Designing a minibinder against Thermanaerovibrio acylphosphatase

The chosen site on this acylphosphatase posed a problem of mixed chemistry. A glycine-rich loop offered mostly backbone, the helix beside it carried arginine and histidine, and the flanking loops combined charged and nonpolar side chains. A binder had to replace the water around the polar groups while fitting the hydrophobic surface between them.

Target sequence: MTLSCGDEKVALRVLVRGRVQGVGFRHFVHMKAAELGLSGFVRNVGEDQVEALLVGPRSAVEAAVEATSRGPRWSRVDQLSTQPVPLEACEDGPFRVLTSI

Starting binder, 75 residues: MSEAEARRIFERAIERYLRRQGVRRRPIEEVSHDDKLTVLLEIAARPENRRLARRLGRRYGSPGNRHFLEEVLRQ

Modelled complex:
């Protein structure tokens, strides 16, 4: 049985805290999002956080959150939270890695 | 290729990246390790540049970013 009929499009904002900078975290998230066909972005926040917006089918977004909770090999995710975002506030397009300054 | 030549190639790639992001040019020492990783991955997008990207990653990358780059290029 497939679940494609109930796989509605959603948008989640994900905030991750831990050893998540200097370890390829943004690109890890980008690779997973691209693999899953998601839109959105990822960026560094402060010194120890990463923020992502994940937009796409619910099952794909959930898979991306699961991968993000594990992160790349050298990372340590201490906290992860999600917050729904209205789809009307989201733009279509390829998933983006935003600069850190 | 010499170390100086490799550094110049990396510096030019970083400058293009920063310009594309709307950020002022800055010395390589002032560019974050995470932004350097983005540039290294762009360099490595062409297979013929993967050896150069690995070399630059060893010289300029954080330990975690170097490991990440090596994992990506192994695939």

All structures here, and every gain, loss or neutral effect, were computational estimates rather than measurements. At each step a script mutated the baseline, meaning the best binder so far.

The starting model met the target mainly through helices 2 and 4. On helix 2, binder D34 and D35 engaged target R26, while L37, T38 and L41 lay against target H27. On helix 4, binder H67, F68 and E71 reached the target loop containing P72, R73 and W74. Binder S62 and N65, in a loop, met the target's glycine-rich loop.

Step 1 tried S32M/D34Y, and predicted affinity fell far below the baseline. Binder S32, in a loop, had made no steady contact, but D34 had hydrogen-bonded to target N44, R26 and the G22 backbone. The variant could not be placed reliably. Replacing a small, well-connected carboxylate with a bulky ring was the likelier cause, although the mutations were not separated.

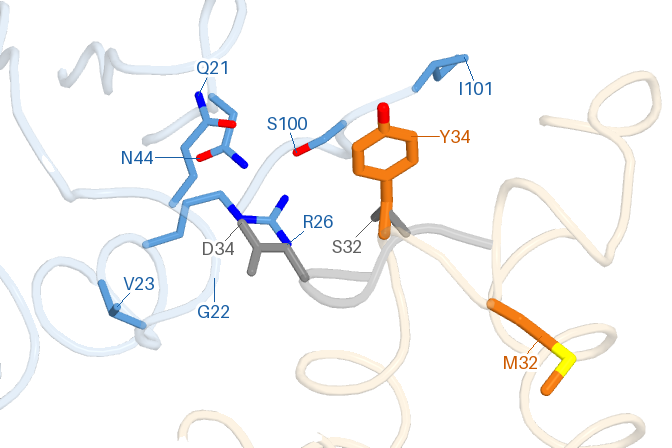
S32M/D34Y laid onto the earlier pose near target G22, R26 and N44, with old side chains in gray, new ones in orange and target residues in blue. Only one of the repeated predictions is pictured each time, with dashes for its possible hydrogen bonds; the text counts only contacts that most of the models share.

Introducing Q21N/N65Q in step 2 lowered predicted binding. Binder Q21, on helix 1, had rested against target T99, and N65 had hydrogen-bonded to the backbone of target G22, V23 and G24. Both mutations kept an amide but changed its reach, which matters because hydrogen bonds tolerate little change in distance. The resulting pose was too uncertain to show which did the harm.

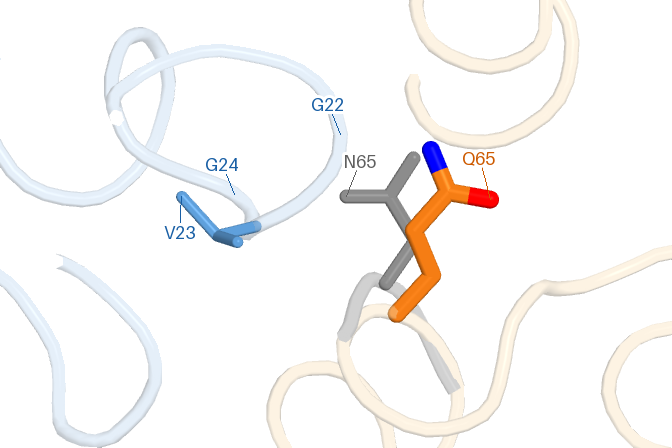
N65Q laid onto the earlier pose beside target G22, V23 and G24.

In step 3, H67V was a non-event for predicted binding. Histidine and valine both lay against target W74, suggesting that this helix 4 position needed some surface for the indole but not necessarily a ring. The baseline kept H67.

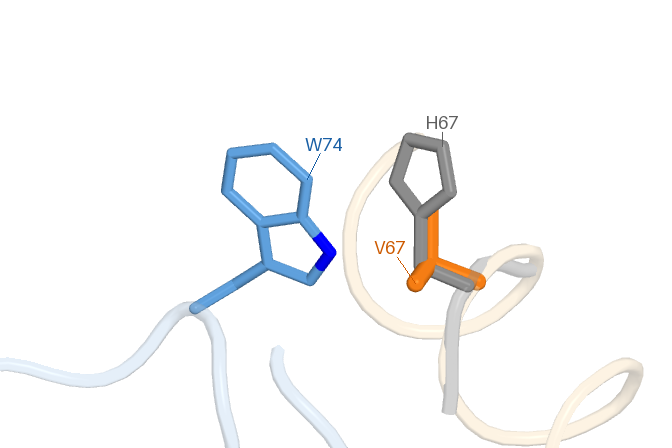
H67V beside target W74.

N65D, in step 4, weakened modelled binding and left no dependable pose. Aspartate has nearly the shape of asparagine, but it is charged and its side chain cannot donate a hydrogen bond. Together with the earlier glutamine variant, this suggested that the backbone of target G22 to G24 suited a short, neutral amide.

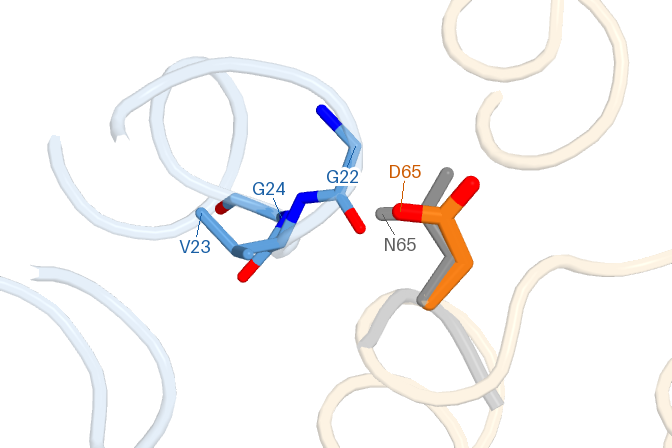
N65D laid onto the earlier pose beside target G22, V23 and G24.

With S62E in place in step 5, predicted binding fell. Binder S62 had hydrogen-bonded to the backbone of target G22, whereas the variant's placement was uncertain. A long, charged side chain probably fitted poorly where a small hydroxyl had approached the main chain. The starting design remained the baseline.

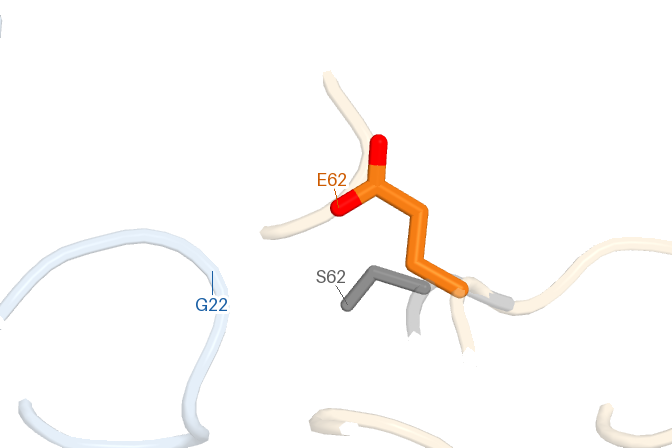
S62E near target G22.

Step 6 tested L41I/F68V, and predicted affinity improved over the baseline. Binder residue 41 stayed against target H27. F68 had spanned target G24, H27, F28 and P72, while valine met only H27. Elsewhere, binder Y17 gained a hydrogen bond to the target T99 backbone and T38 settled against target V97. Binder L37 lost its contact with target H27, T38 its hydrogen bond to that residue, and S62 its bond to target G22. The smaller side chain may have let the binder reseat, but neither mutation could take sole credit. Both were carried forward.

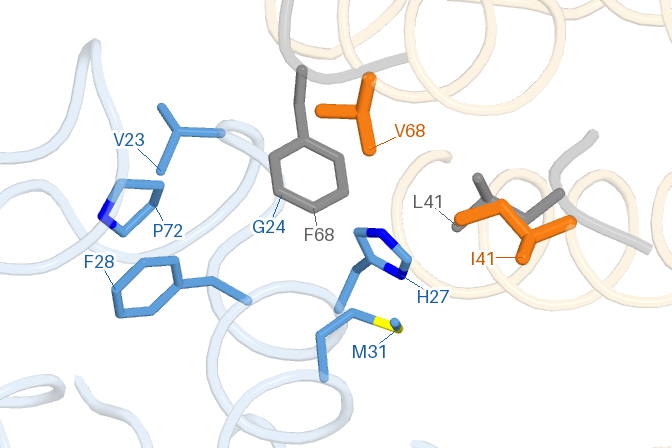
L41I/F68V among target V23, G24, H27, F28, M31 and P72.

Introducing L18Y in step 7 raised predicted binding. Both side chains on binder helix 1 leaned on target T99, and binder Q21 lost its own contact there. The broader ring may have covered the threonine better, though the contacts alone did not explain the gain. Y18 joined the baseline.

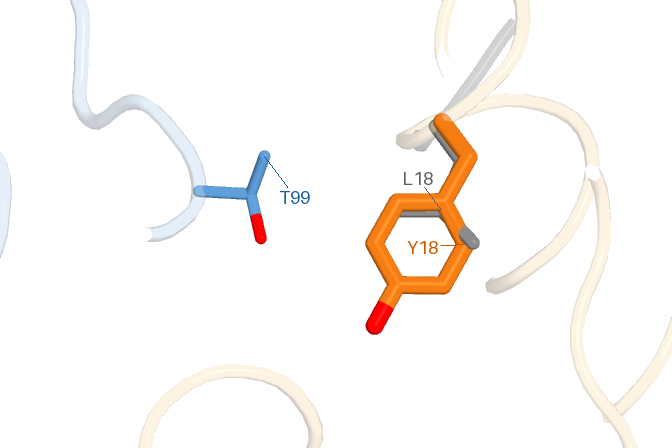
L18Y beside target T99.

In step 8, D35P/T38E was a large loss for predicted binding, with no trustworthy pose. Binder D35 had formed a salt bridge with target R26 and a hydrogen bond with target T99. T38 had bonded to the same arginine and touched target V97. Proline removed a charge and a backbone NH from helix 2, while glutamate demanded more room than threonine. Either could have upset the site.

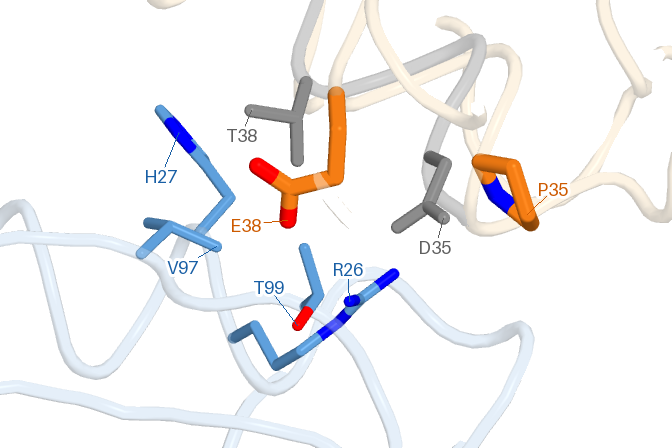
D35P/T38E near target R26, H27, V97 and T99.

E71D, in step 9, improved computed binding and was kept. Binder E71 had formed a salt bridge with target R73 at the start, but had no steady partner in this baseline. Aspartate only grazed target W74. A shorter, less flexible acid may have suited this spot, but so faint a contact left the gain largely unexplained.

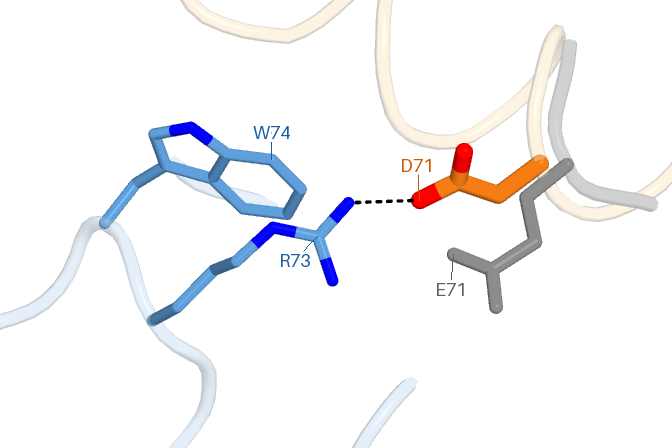
E71D near target R73 and W74.

With T38D in place in step 10, predicted binding fell. Threonine had hydrogen-bonded to target R26 and touched target V97, whereas aspartate lay against the arginine and formed a salt bridge. Binder D34 also gained a salt bridge to target R26, and binder Q21 and V23 reached target V97 and T99. However, binder Y17 lost its bonds to the target V97 and T99 backbone, and Y18 left target T99. In this setting, the new ion pairs apparently did not repay those losses.

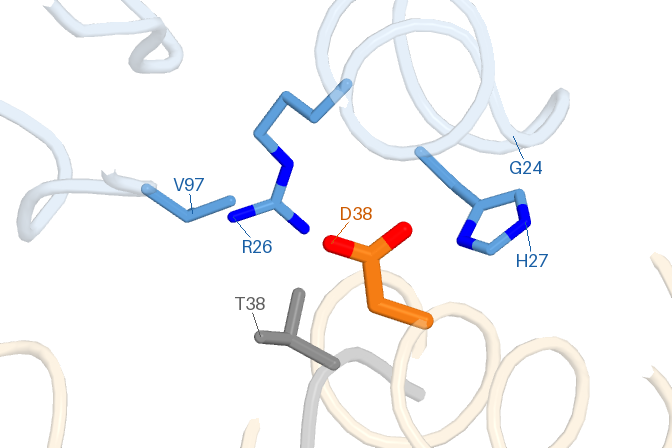
T38D among target G24, R26, H27 and V97.

Step 11 tried V72I, and predicted affinity dropped far below the baseline. This helix 4 residue still touched target H27, but binder V68 shifted from that histidine to target V23. One extra carbon may have crowded a close fit and displaced its neighbour, although the contact changes were modest for so large a loss.

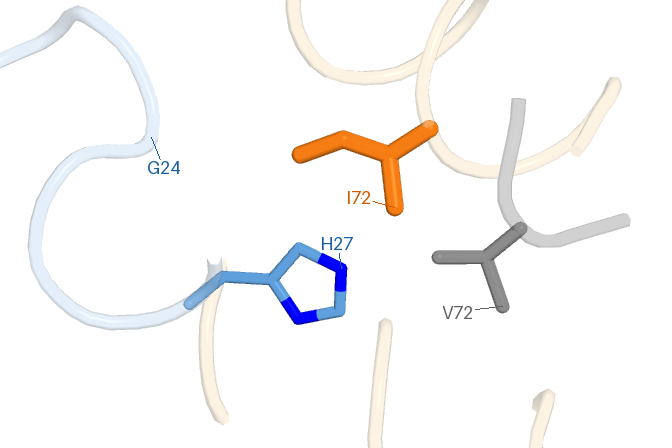
V72I near target G24 and H27.

Introducing V23L/L37A in step 12 sharply lowered predicted binding and left the pose unresolved. Binder V23, in a loop, had only brushed target T99, and L37, on helix 2, had only brushed target G24. Such light contacts did not account for the result. The residues may also have supported the binder's own fold.

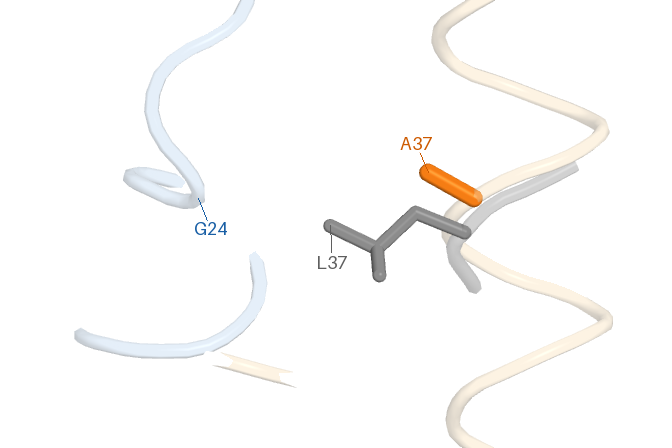
L37A laid onto the earlier pose near target G24.

In step 13, Y18L/H67R was a large loss for modelled binding. Binder R67 still lay against target W74, but L18 scarcely reached target T99, which binder Q21 contacted again. Binder Y17 lost its bond to the target V97 backbone, T38 its bond to target R26, and V68 its contact with target H27. Undoing the earlier tyrosine gain probably contributed. Arginine may also have been unwelcome near target R73, but it was not tested alone.

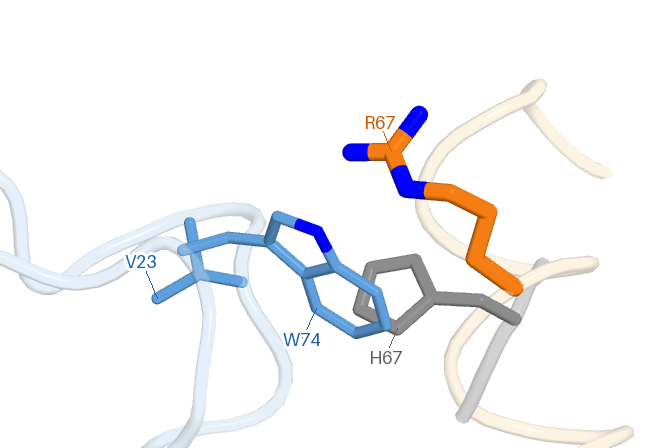
H67R near target V23 and W74.

V68A, in step 14, weakened predicted binding. Binder V68 had sat against target G24 and H27, while alanine made only glancing contact with the glycine. Binder N65 gained contacts with target G22 and V23, without making up the difference. Phenylalanine had given way to valine in an improved design, but alanine seemed too small to fill the space.

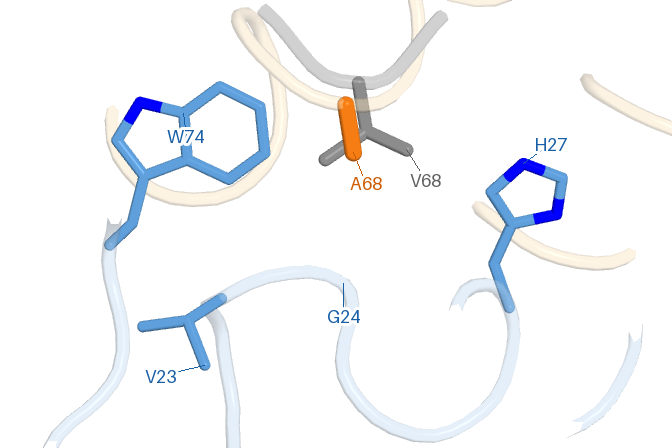
V68A among target V23, G24, H27 and W74.

With I41Y/V72N in place in step 15, predicted binding fell steeply and no reliable pose emerged. Binder I41 and V72 had both supplied aliphatic surface to target H27, from helices 2 and 4. A large ring on one side could have crowded the histidine, and a polar amide on the other could have been costly to bury.

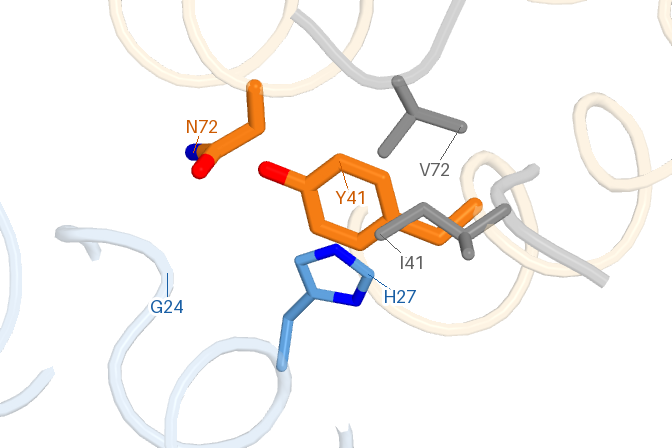
I41Y/V72N near target G24 and H27.

Step 16 tested T38D/I41L, and predicted affinity improved over the baseline. Binder D38 gave up threonine's contact with target V97, lay along target R26 and hydrogen-bonded to the target H27 backbone. L41 stayed against that histidine. Binder Y17 traded its bonds to the target V97 and T99 backbone for one to target R26, and Y18 left target T99. Binder Q21 reached target V97, and D34 closed against target G22. T38D alone had been a predicted loss on the same baseline, so the identity of residue 41 mattered. Leucine, which branches farther from the backbone than isoleucine, may have let the aspartate seat better. Both mutations were carried forward.

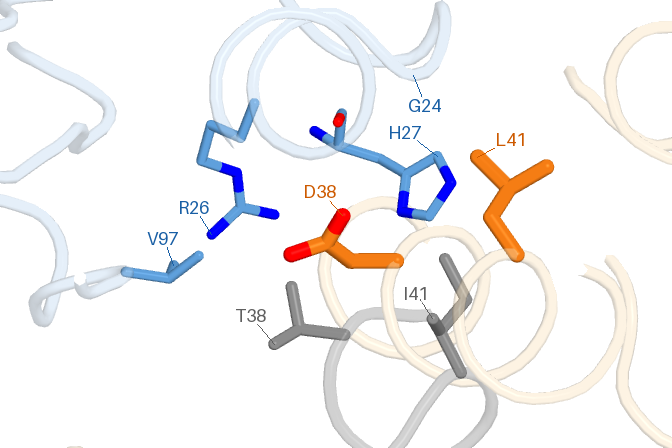
T38D/I41L among target G24, R26, H27 and V97.

Introducing D34P/E42R in step 17 greatly lowered predicted binding. Proline kept the contact with target G22 and the backbone hydrogen bond to target R26, but lost the salt bridge to that arginine and the bonds to target G22 and N44. Binder R42 bonded to target H30, which E42 had only skimmed. Binder L37 reached target G22, while D38 lost its bond to target H27. As in step 1, removal of the D34 carboxylate was the likely, but unisolated, cause.

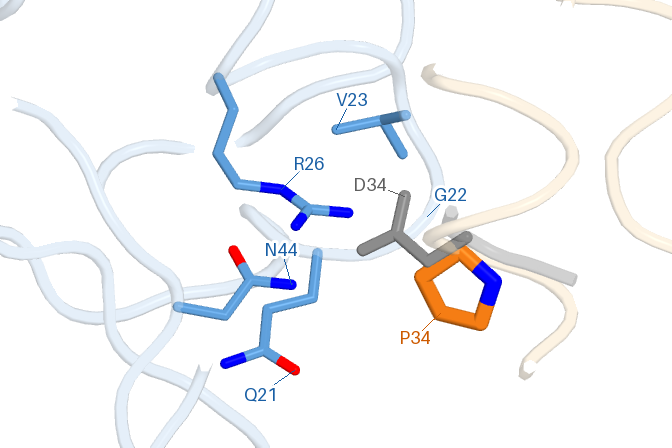
D34P among target Q21, G22, V23, R26 and N44.

In step 18, E42K/A45E was a loss for predicted binding. Binder K42, like the glutamate before it, remained at the fringe of target H27. Farther along helix 2, E45 replaced alanine's faint contact with a hydrogen bond to that histidine and a contact with target M31. These additions did not explain the decline, though partly burying a charge beside methionine may have cost more than the bond returned.

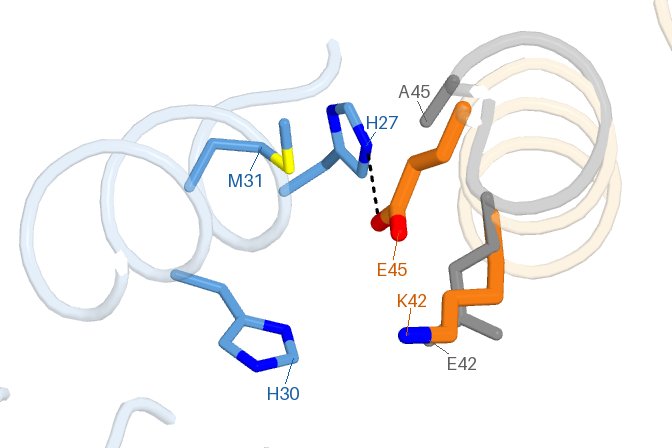
E42K/A45E near target H27, H30 and M31.

The best design was the one from step 16, with a confidently modelled interface and predicted binding far better than at the start. It carried L18Y/T38D/F68V/E71D, with residue 41 back at leucine.

Final binder: MSEAEARRIFERAIERYYRRQGVRRRPIEEVSHDDKLDVLLEIAARPENRRLARRLGRRYGSPGNRHVLEDVLRQ

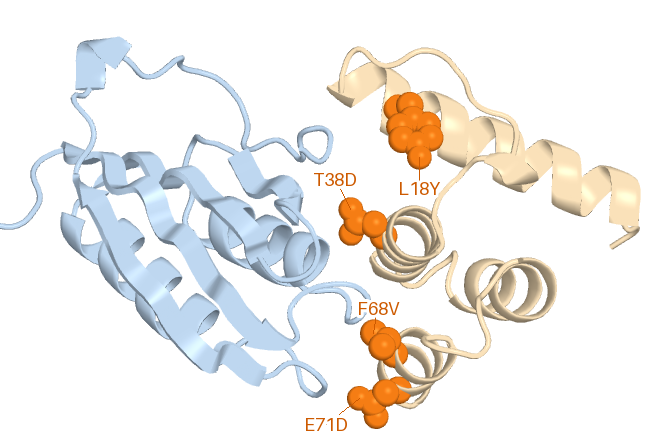
The final complex, with the target in pale blue, the binder in pale orange and side chains that differ from the start as orange spheres.

Overall, the predictions favored a polar cluster around target R26. Binder D34 and D35 formed salt bridges to it, Y17 added a hydrogen bond, and D34 also tied in target G22 and N44. Aspartate at binder position 38 helped when paired with leucine at 41, but not with isoleucine. Target H27 was best served by moderate aliphatic side chains at binder positions 41 and 72.

On helix 4, the models favored valine at 68, which ended against target V23 and W74, histidine or valine at 67 for target W74, and aspartate at 71, which ended in a salt bridge with target R73. Binder Q21 and V23 covered the stretch from target V97 to T99, and tyrosine was preferred at 18 despite losing its direct contact.

The predictions argued against acids at binder positions 62 and 65, extra bulk at 72 and alanine at 68. Variants that replaced D34 or D35 also fared badly, though always with a second mutation present. Added salt bridges or hydrogen bonds helped little when the surrounding fit suffered.